User: How can a nanobody grip a site that mixes a strand's polar backbone with greasy side chains and a serine-bearing loop? The target is a bacterial GIY-YIG domain-containing protein.

Target sequence: MAYFVYILRTSSNTLYTGQTSNLGRRLKDHKEKSSRSAKYIRYFPSFELVYTETFPSRIGAMRRELQLKRWPKAKKEALISSDLKLLKEL

Starting nanobody: QVQLVESGGGLVQAGDSLRLACAASGITSSILEVGWFRQAPGKEREYIARIILITGSTYYADSVKGRYTISRDNAKNTAYLQMNSLKPEDTANYYCAAASNIRGGSFEGYYDYWGQGTQVTVSS

Here is the predicted structure of the unmutated complex.
Amino acid sequence: MAYFVYILRTSSNTLYTGQTSNLGRRLKDHKEKSSRSAKYIRYFPSFELVYTETFPSRIGAMRRELQLKRWPKAKKEALISSDLKLLKEL
Amino acid sequence: QVQLVESGGGLVQAGDSLRLACAASGITSSILEVGWFRQAPGKEREYIARIILITGSTYYADSVKGRYTISRDNAKNTAYLQMNSLKPEDTANYYCAAASNIRGGSFEGYYDYWGQGTQVTVSS
Repeated sequence: MAYFVYILRTSSNTLYTGQTSNLGRRLKDHKEKSSRSAKYIRYFPSFELVYTETFPSRIGAMRRELQLKRWPKAKKEALISSDLKLLKEL
Repeated sequence: QVQLVESGGGLVQAGDSLRLACAASGITSSILEVGWFRQAPGKEREYIARIILITGSTYYADSVKGRYTISRDNAKNTAYLQMNSLKPEDTANYYCAAASNIRGGSFEGYYDYWGQGTQVTVSS
């Protein structure tokens, strides 16, 4: 079973980091603004999926999600663009 | 593993349309993104378009925006590139590429799998 860490960019150009075992269902929940969607995401009119990482275990995905949530926006932007040189500096 | 096979290339006249297909086989459920690139003789490979399979979001290079449309048929594991208003400068070998993860850019290094290409030649 695959686990995903993902980043959404909101319509206000802020970043949201999440983790899920079912990316399709989770994105549908966010798009439909269901009660299962994150409260933060429901605040914005729209969002865009800009980054994913795949893990073989939930624990690995959880650790990565927590790590990314601690990063400042600029560091996440470098990750999203795969700018490895800039990522190392930040 | 994933294999990609492009089809639909050929010789057309300026102003014509052409639809390319990128058929995927193997472990296709792991693919989240498909992109199209092209390479003219003596030039570097150029990004054209990409589609996020799970959301349907599409992105285009400025050189083809408004003329090309990328789409997908998930049931057939196939992505398409509709090319309209073709110009001689669109002559190139066209490649599809697929990725198991999403990155926010058009860099060819983000793609894990590549097809062998299909030639498109646009005569004046």

Expert: It has to satisfy hydrogen-bonding groups while covering the hydrophobic surface beside them. All structures and binding effects here are computed, not measured. Numbering is sequential along each chain, not an antibody scheme.

Initially, the binder's CDR3 loop pairs its backbone with target Val50, Thr52 and Ile80. CDR1 rests against target Thr52, while CDR2 meets target Leu23, Leu27 and Glu48. Each step is compared with the parent, the best design so far.

User: What does Gly104Lys in CDR3 do?

Expert: It underperforms the parent badly in silico and is dropped. Gly104 makes backbone hydrogen bonds with target Val50 and Ile80, whereas the lysine variant cannot be placed reliably on the target. Such a close backbone approach may leave little room for a side chain.

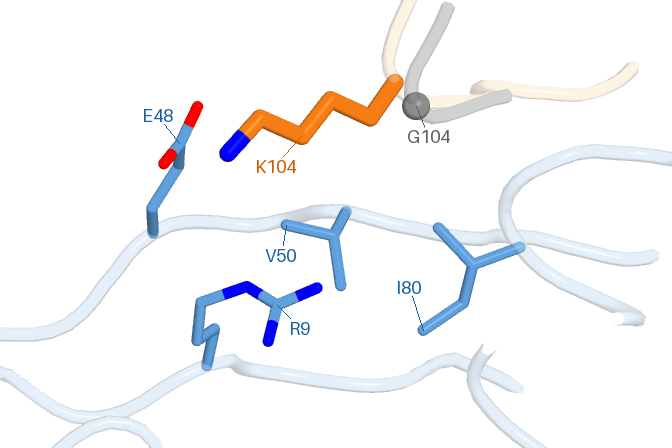
Gly104Lys near target Arg9, Glu48, Val50 and Ile80, with the old residue gray, the new orange and the target's residues blue. Each close-up shows one of several predicted models, with close polar atoms joined by dashes; some don't hold up in repeat predictions, and the text doesn't count them.

User: And Phe107Lys in CDR3?

Expert: This outperforms the parent in silico and is kept. Phenylalanine has no lasting target contact, and lysine only grazes target Ser81. A polar side chain may suit this polar neighborhood better.

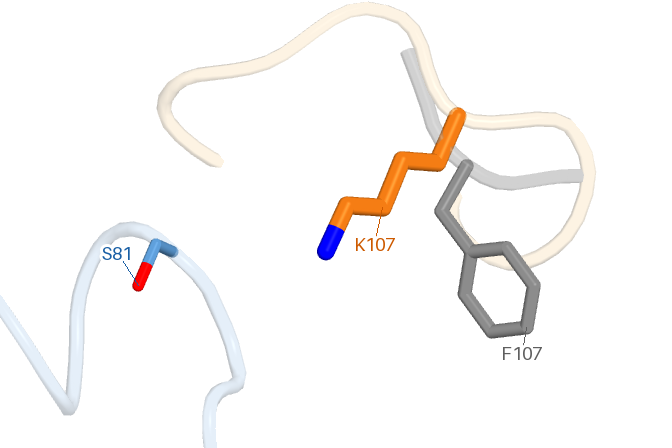
Phe107Lys beside target Ser81.

User: What about Ile102Val, also in CDR3?

Expert: Valine outperforms isoleucine in silico and carries forward. Both sit against target Leu49, Val50, Tyr51 and Thr52, pairing backbones with Thr52. Binder Ile52 now also meets target Leu49, so trimming one carbon may let the surfaces settle together.

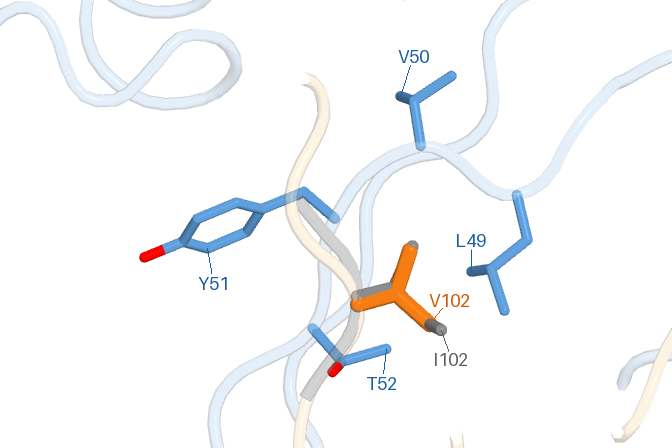
Ile102Val against target Leu49, Val50, Tyr51 and Thr52.

User: How does Ile52Ala in CDR2 fare?

Expert: It underperforms by a wide margin in silico, so isoleucine stays. Ile52 leans on target Leu49, but with alanine no dependable complex emerges. The larger side chain may support the binder's own loops as well as touching the target.

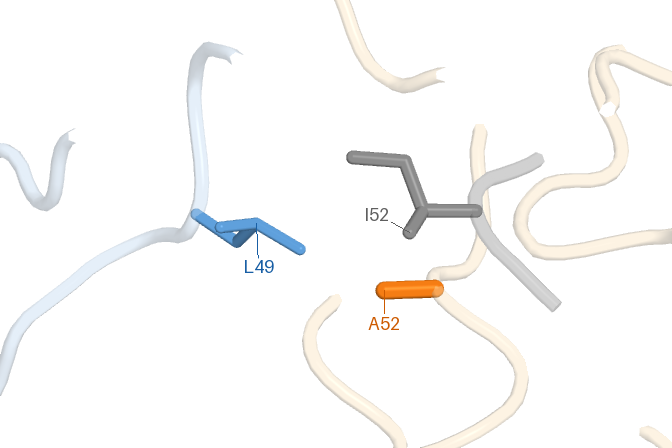
Ile52Ala near target Leu49.

User: What happens with Gly105Ile in CDR3?

Expert: It roughly matches the parent in silico and is not kept. Glycine brushes target Ile80, while isoleucine rests on target Ser81. However, binder Ile52 leaves target Leu49, and binder Tyr110 loses its hydrogen bond to the Ser81 backbone. The gain and losses may cancel.

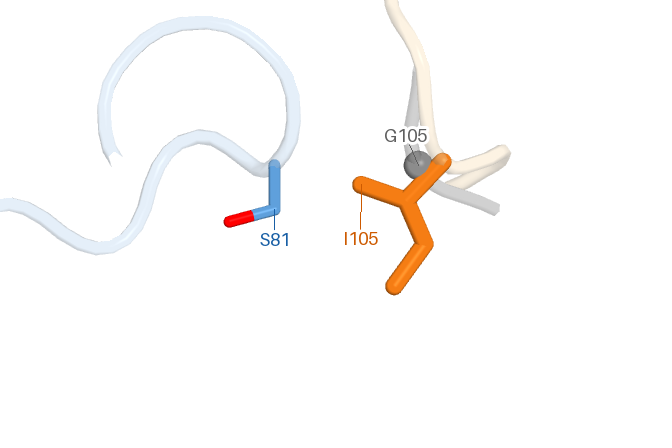
Gly105Ile beside target Ser81.

User: And Leu32Ile in CDR1 together with Thr55Ser in CDR2?

Expert: In silico, the pair underperforms severely and is discarded. Leu32 sits against target Thr52, whereas isoleucine, branching nearer the backbone, only skims it and target Leu23. Thr55 lightly touches target Leu27 and Leu49; serine reaches only Leu27. Binder Asn101 also loses contact with target Glu53, and binder Tyr110 its hydrogen bond to target Ser82. This step cannot separate the two mutations' effects.

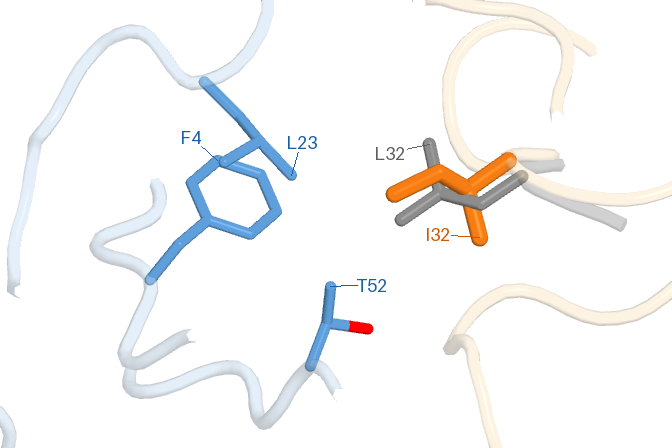
Leu32Ile among target Phe4, Leu23 and Thr52.

User: What about Gly105Val with Tyr110Asn, both in CDR3?

Expert: Together they outperform the parent in silico, and both are kept. Valine trades glycine's faint touch on target Ile80 for packing against Ser81. Asparagine retains tyrosine's hydrogen bond to target Ser82, but not its packing there or its bond to the Ser81 backbone. Binder Lys107 now bonds to that backbone, while binder Ile52 leaves target Leu49. The loop may fit better overall, though neither mutation can be credited alone.

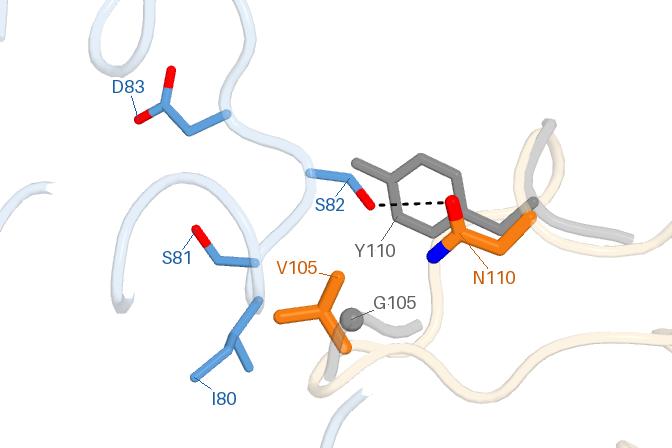
Tyr110Asn and Gly105Val alongside target Ile80, Ser81, Ser82 and Asp83.

User: How do Ile31Leu in CDR1 and Gly104Pro in CDR3 do together?

Expert: They underperform heavily in silico, leaving the parent unchanged. Neither residue at position 31 holds a target contact. Proline touches target Ile80 but lacks an amide hydrogen, and glycine's backbone bonds disappear. Binder Lys107 and Asn110 lose their hydrogen bonds too, and binder Thr55 comes off target Leu49. Proline is the likelier cause, though it is not isolated here.

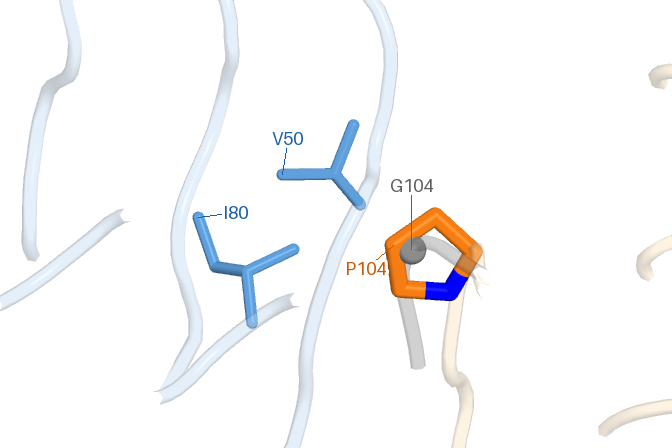
Gly104Pro near target Val50 and Ile80.

User: And Thr55Ser in CDR2 with Ser100Thr in CDR3?

Expert: The result is about level in silico, and neither is adopted. Without its methyl group, position 55 stops packing against target Leu49. Ser100 grazes target Thr52 and Thr54, and threonine only Thr54. This tolerance hints that Leu32Ile drives the earlier loss with Thr55Ser, although the backgrounds differ.

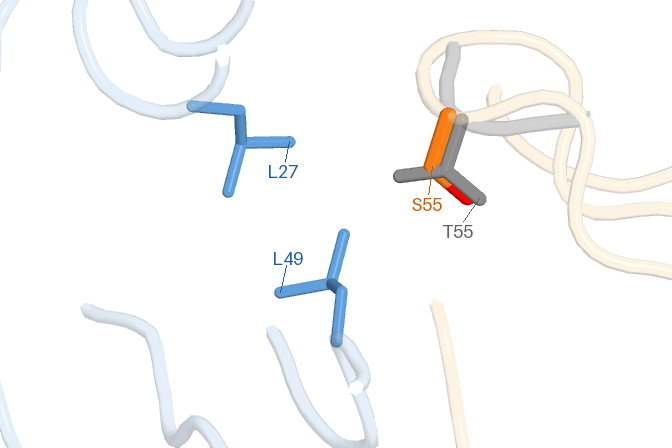
Thr55Ser near target Leu27 and Leu49.

User: What does Arg103Gly in CDR3 do?

Expert: Glycine underperforms in silico, so arginine remains. Arg103 lies against target Tyr51 and hydrogen-bonds to the Thr52 backbone. Glycine loses both interactions, merely brushes target Val50 and Ile80, and may also loosen the loop.

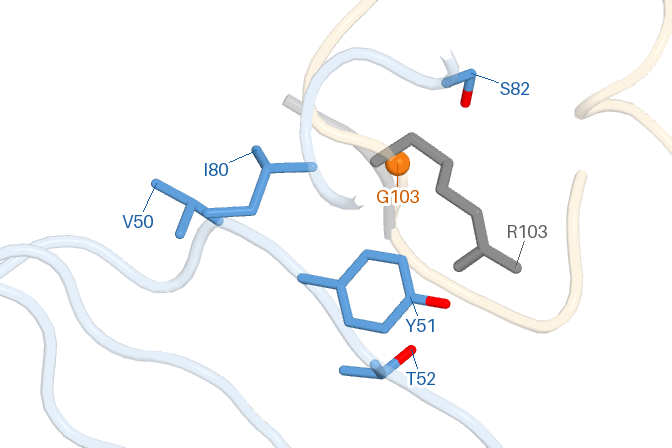
Arg103Gly with target Val50, Tyr51, Thr52, Ile80 and Ser82.

User: And Glu33Asp in CDR1?

Expert: The shorter acid outperforms the parent in silico and is retained. Neither residue consistently touches the target, so the contacts do not explain the gain.

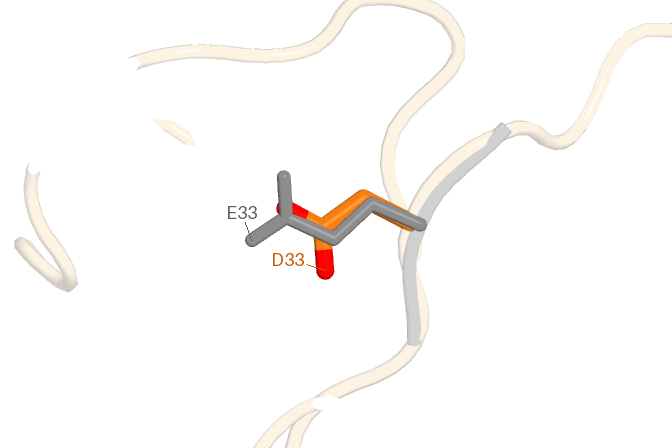
Glu33Asp, with no target residue close enough to draw.

User: How about Ser57Arg in CDR2?

Expert: It roughly ties with the parent in silico and is set aside. Serine has no stable target partner, while arginine forms a salt bridge with target Glu48. The cost of desolvating the charges and ordering a long side chain may offset the attraction.

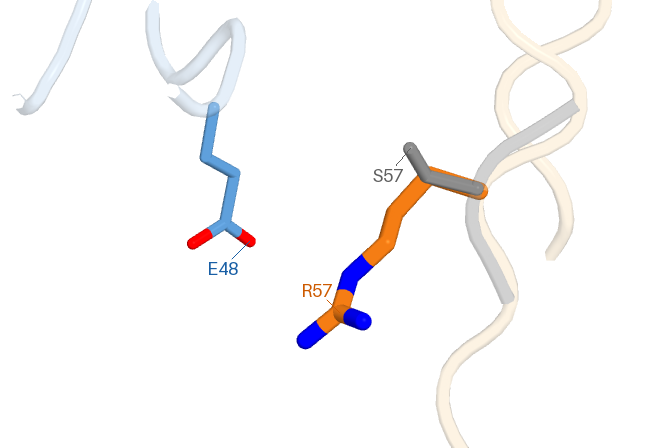
Ser57Arg beside target Glu48.

User: What comes of Gly109Glu in CDR3?

Expert: Performance is essentially unchanged in silico, and glycine stays. Neither residue engages the target, so the added charge probably faces solvent.

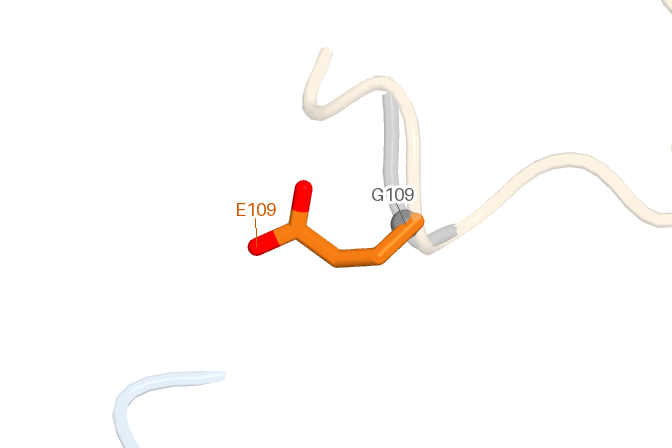
Gly109Glu, with no target residue within drawing range.

User: And Ser100Ile with Ser106Gly, both in CDR3?

Expert: This pair outperforms the parent in silico and replaces it. Position 100 only skims target Thr52 and Thr54 before and after, and position 106 has no persistent contact either way. The contacts reveal neither the reason nor which mutation matters.

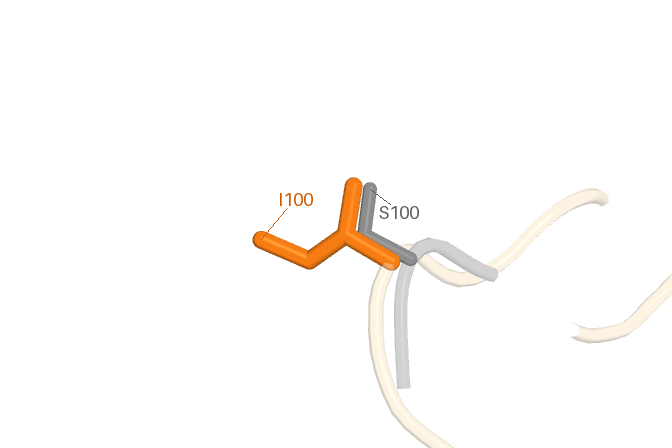
Ser100Ile, with no target residue near enough to be shown.

User: What about Gly104Ile in CDR3?

Expert: Isoleucine underperforms in silico and is dropped. It packs against target Val50 and Ile80, but glycine's backbone bonds to them vanish. So do the hydrogen bonds from binder Tyr59 to target Glu48 and from binder Lys107 to target Ser81. Hydrophobic contact apparently cannot replace the backbone pairing.

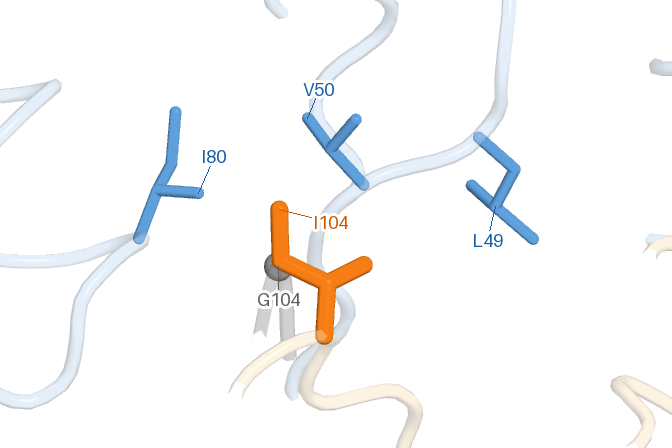
Gly104Ile near target Leu49, Val50 and Ile80.

User: And Gly104Pro on its own?

Expert: It underperforms sharply in silico and is rejected. Proline again exchanges the backbone bonds for contact with target Ile80. Binder Tyr59 loses its bond to target Glu48, and binder Val102 and Val105 come off target Tyr51 and Ser81, respectively. Proline thus causes a large predicted loss without Ile31Leu, plausibly by distorting the loop.

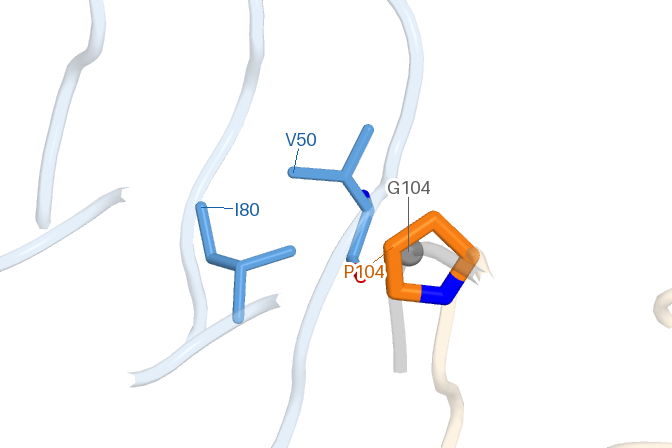
Gly104Pro beside target Val50 and Ile80.

User: Which design is best overall?

Expert: The one carrying Glu33Asp, Ser100Ile, Ile102Val, Gly105Val, Ser106Gly, Phe107Lys and Tyr110Asn. It far outperforms the starting nanobody in silico, and its interface is predicted with confidence.

Final sequence: QVQLVESGGGLVQAGDSLRLACAASGITSSILDVGWFRQAPGKEREYIARIILITGSTYYADSVKGRYTISRDNAKNTAYLQMNSLKPEDTANYYCAAAINVRGVGKEGNYDYWGQGTQVTVSS

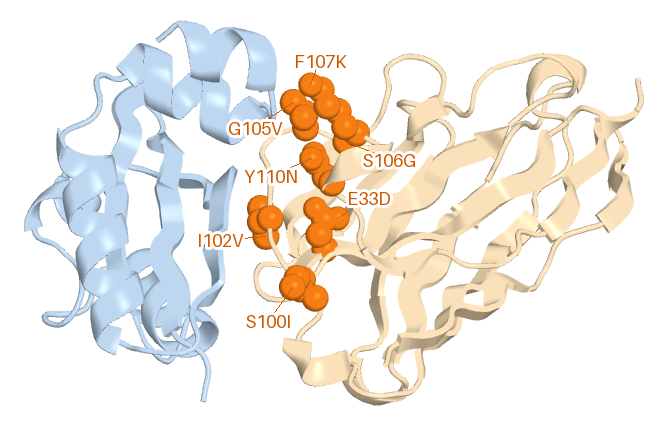
The final complex, with the target pale blue, the binder pale orange and side chains that differ from the start as orange spheres.

User: So what does this target want from a binder?

Expert: The predictions favor a CDR3 whose backbone pairs with the target strand. That means compact, hydrophobic Val102 along target Leu49 to Thr52, long Arg103 against target Tyr51, and Gly104 bonding to target Val50 and Ile80. Binder Asn101, never varied, adds hydrogen bonds to target Thr52 and Thr54.

Around target Ser81 and Ser82, the favored combination is binder Val105 for packing with polar Lys107 and Asn110 for hydrogen bonds. Elsewhere, binder Leu32 covers target Thr52, and binder Thr55 meets target Leu49. Binder Ile54 covers the target's leucine patch and binder Tyr59 bonds to target Glu48, though neither is tested by mutation.

The predictions argue against replacing binder Gly104, stripping the side chains of Ile52 or Arg103, or combining Leu32Ile with Thr55Ser. An extra salt bridge to target Glu48 brings no clear computed gain, and added packing at position 104 does not repay the loss of backbone hydrogen bonds.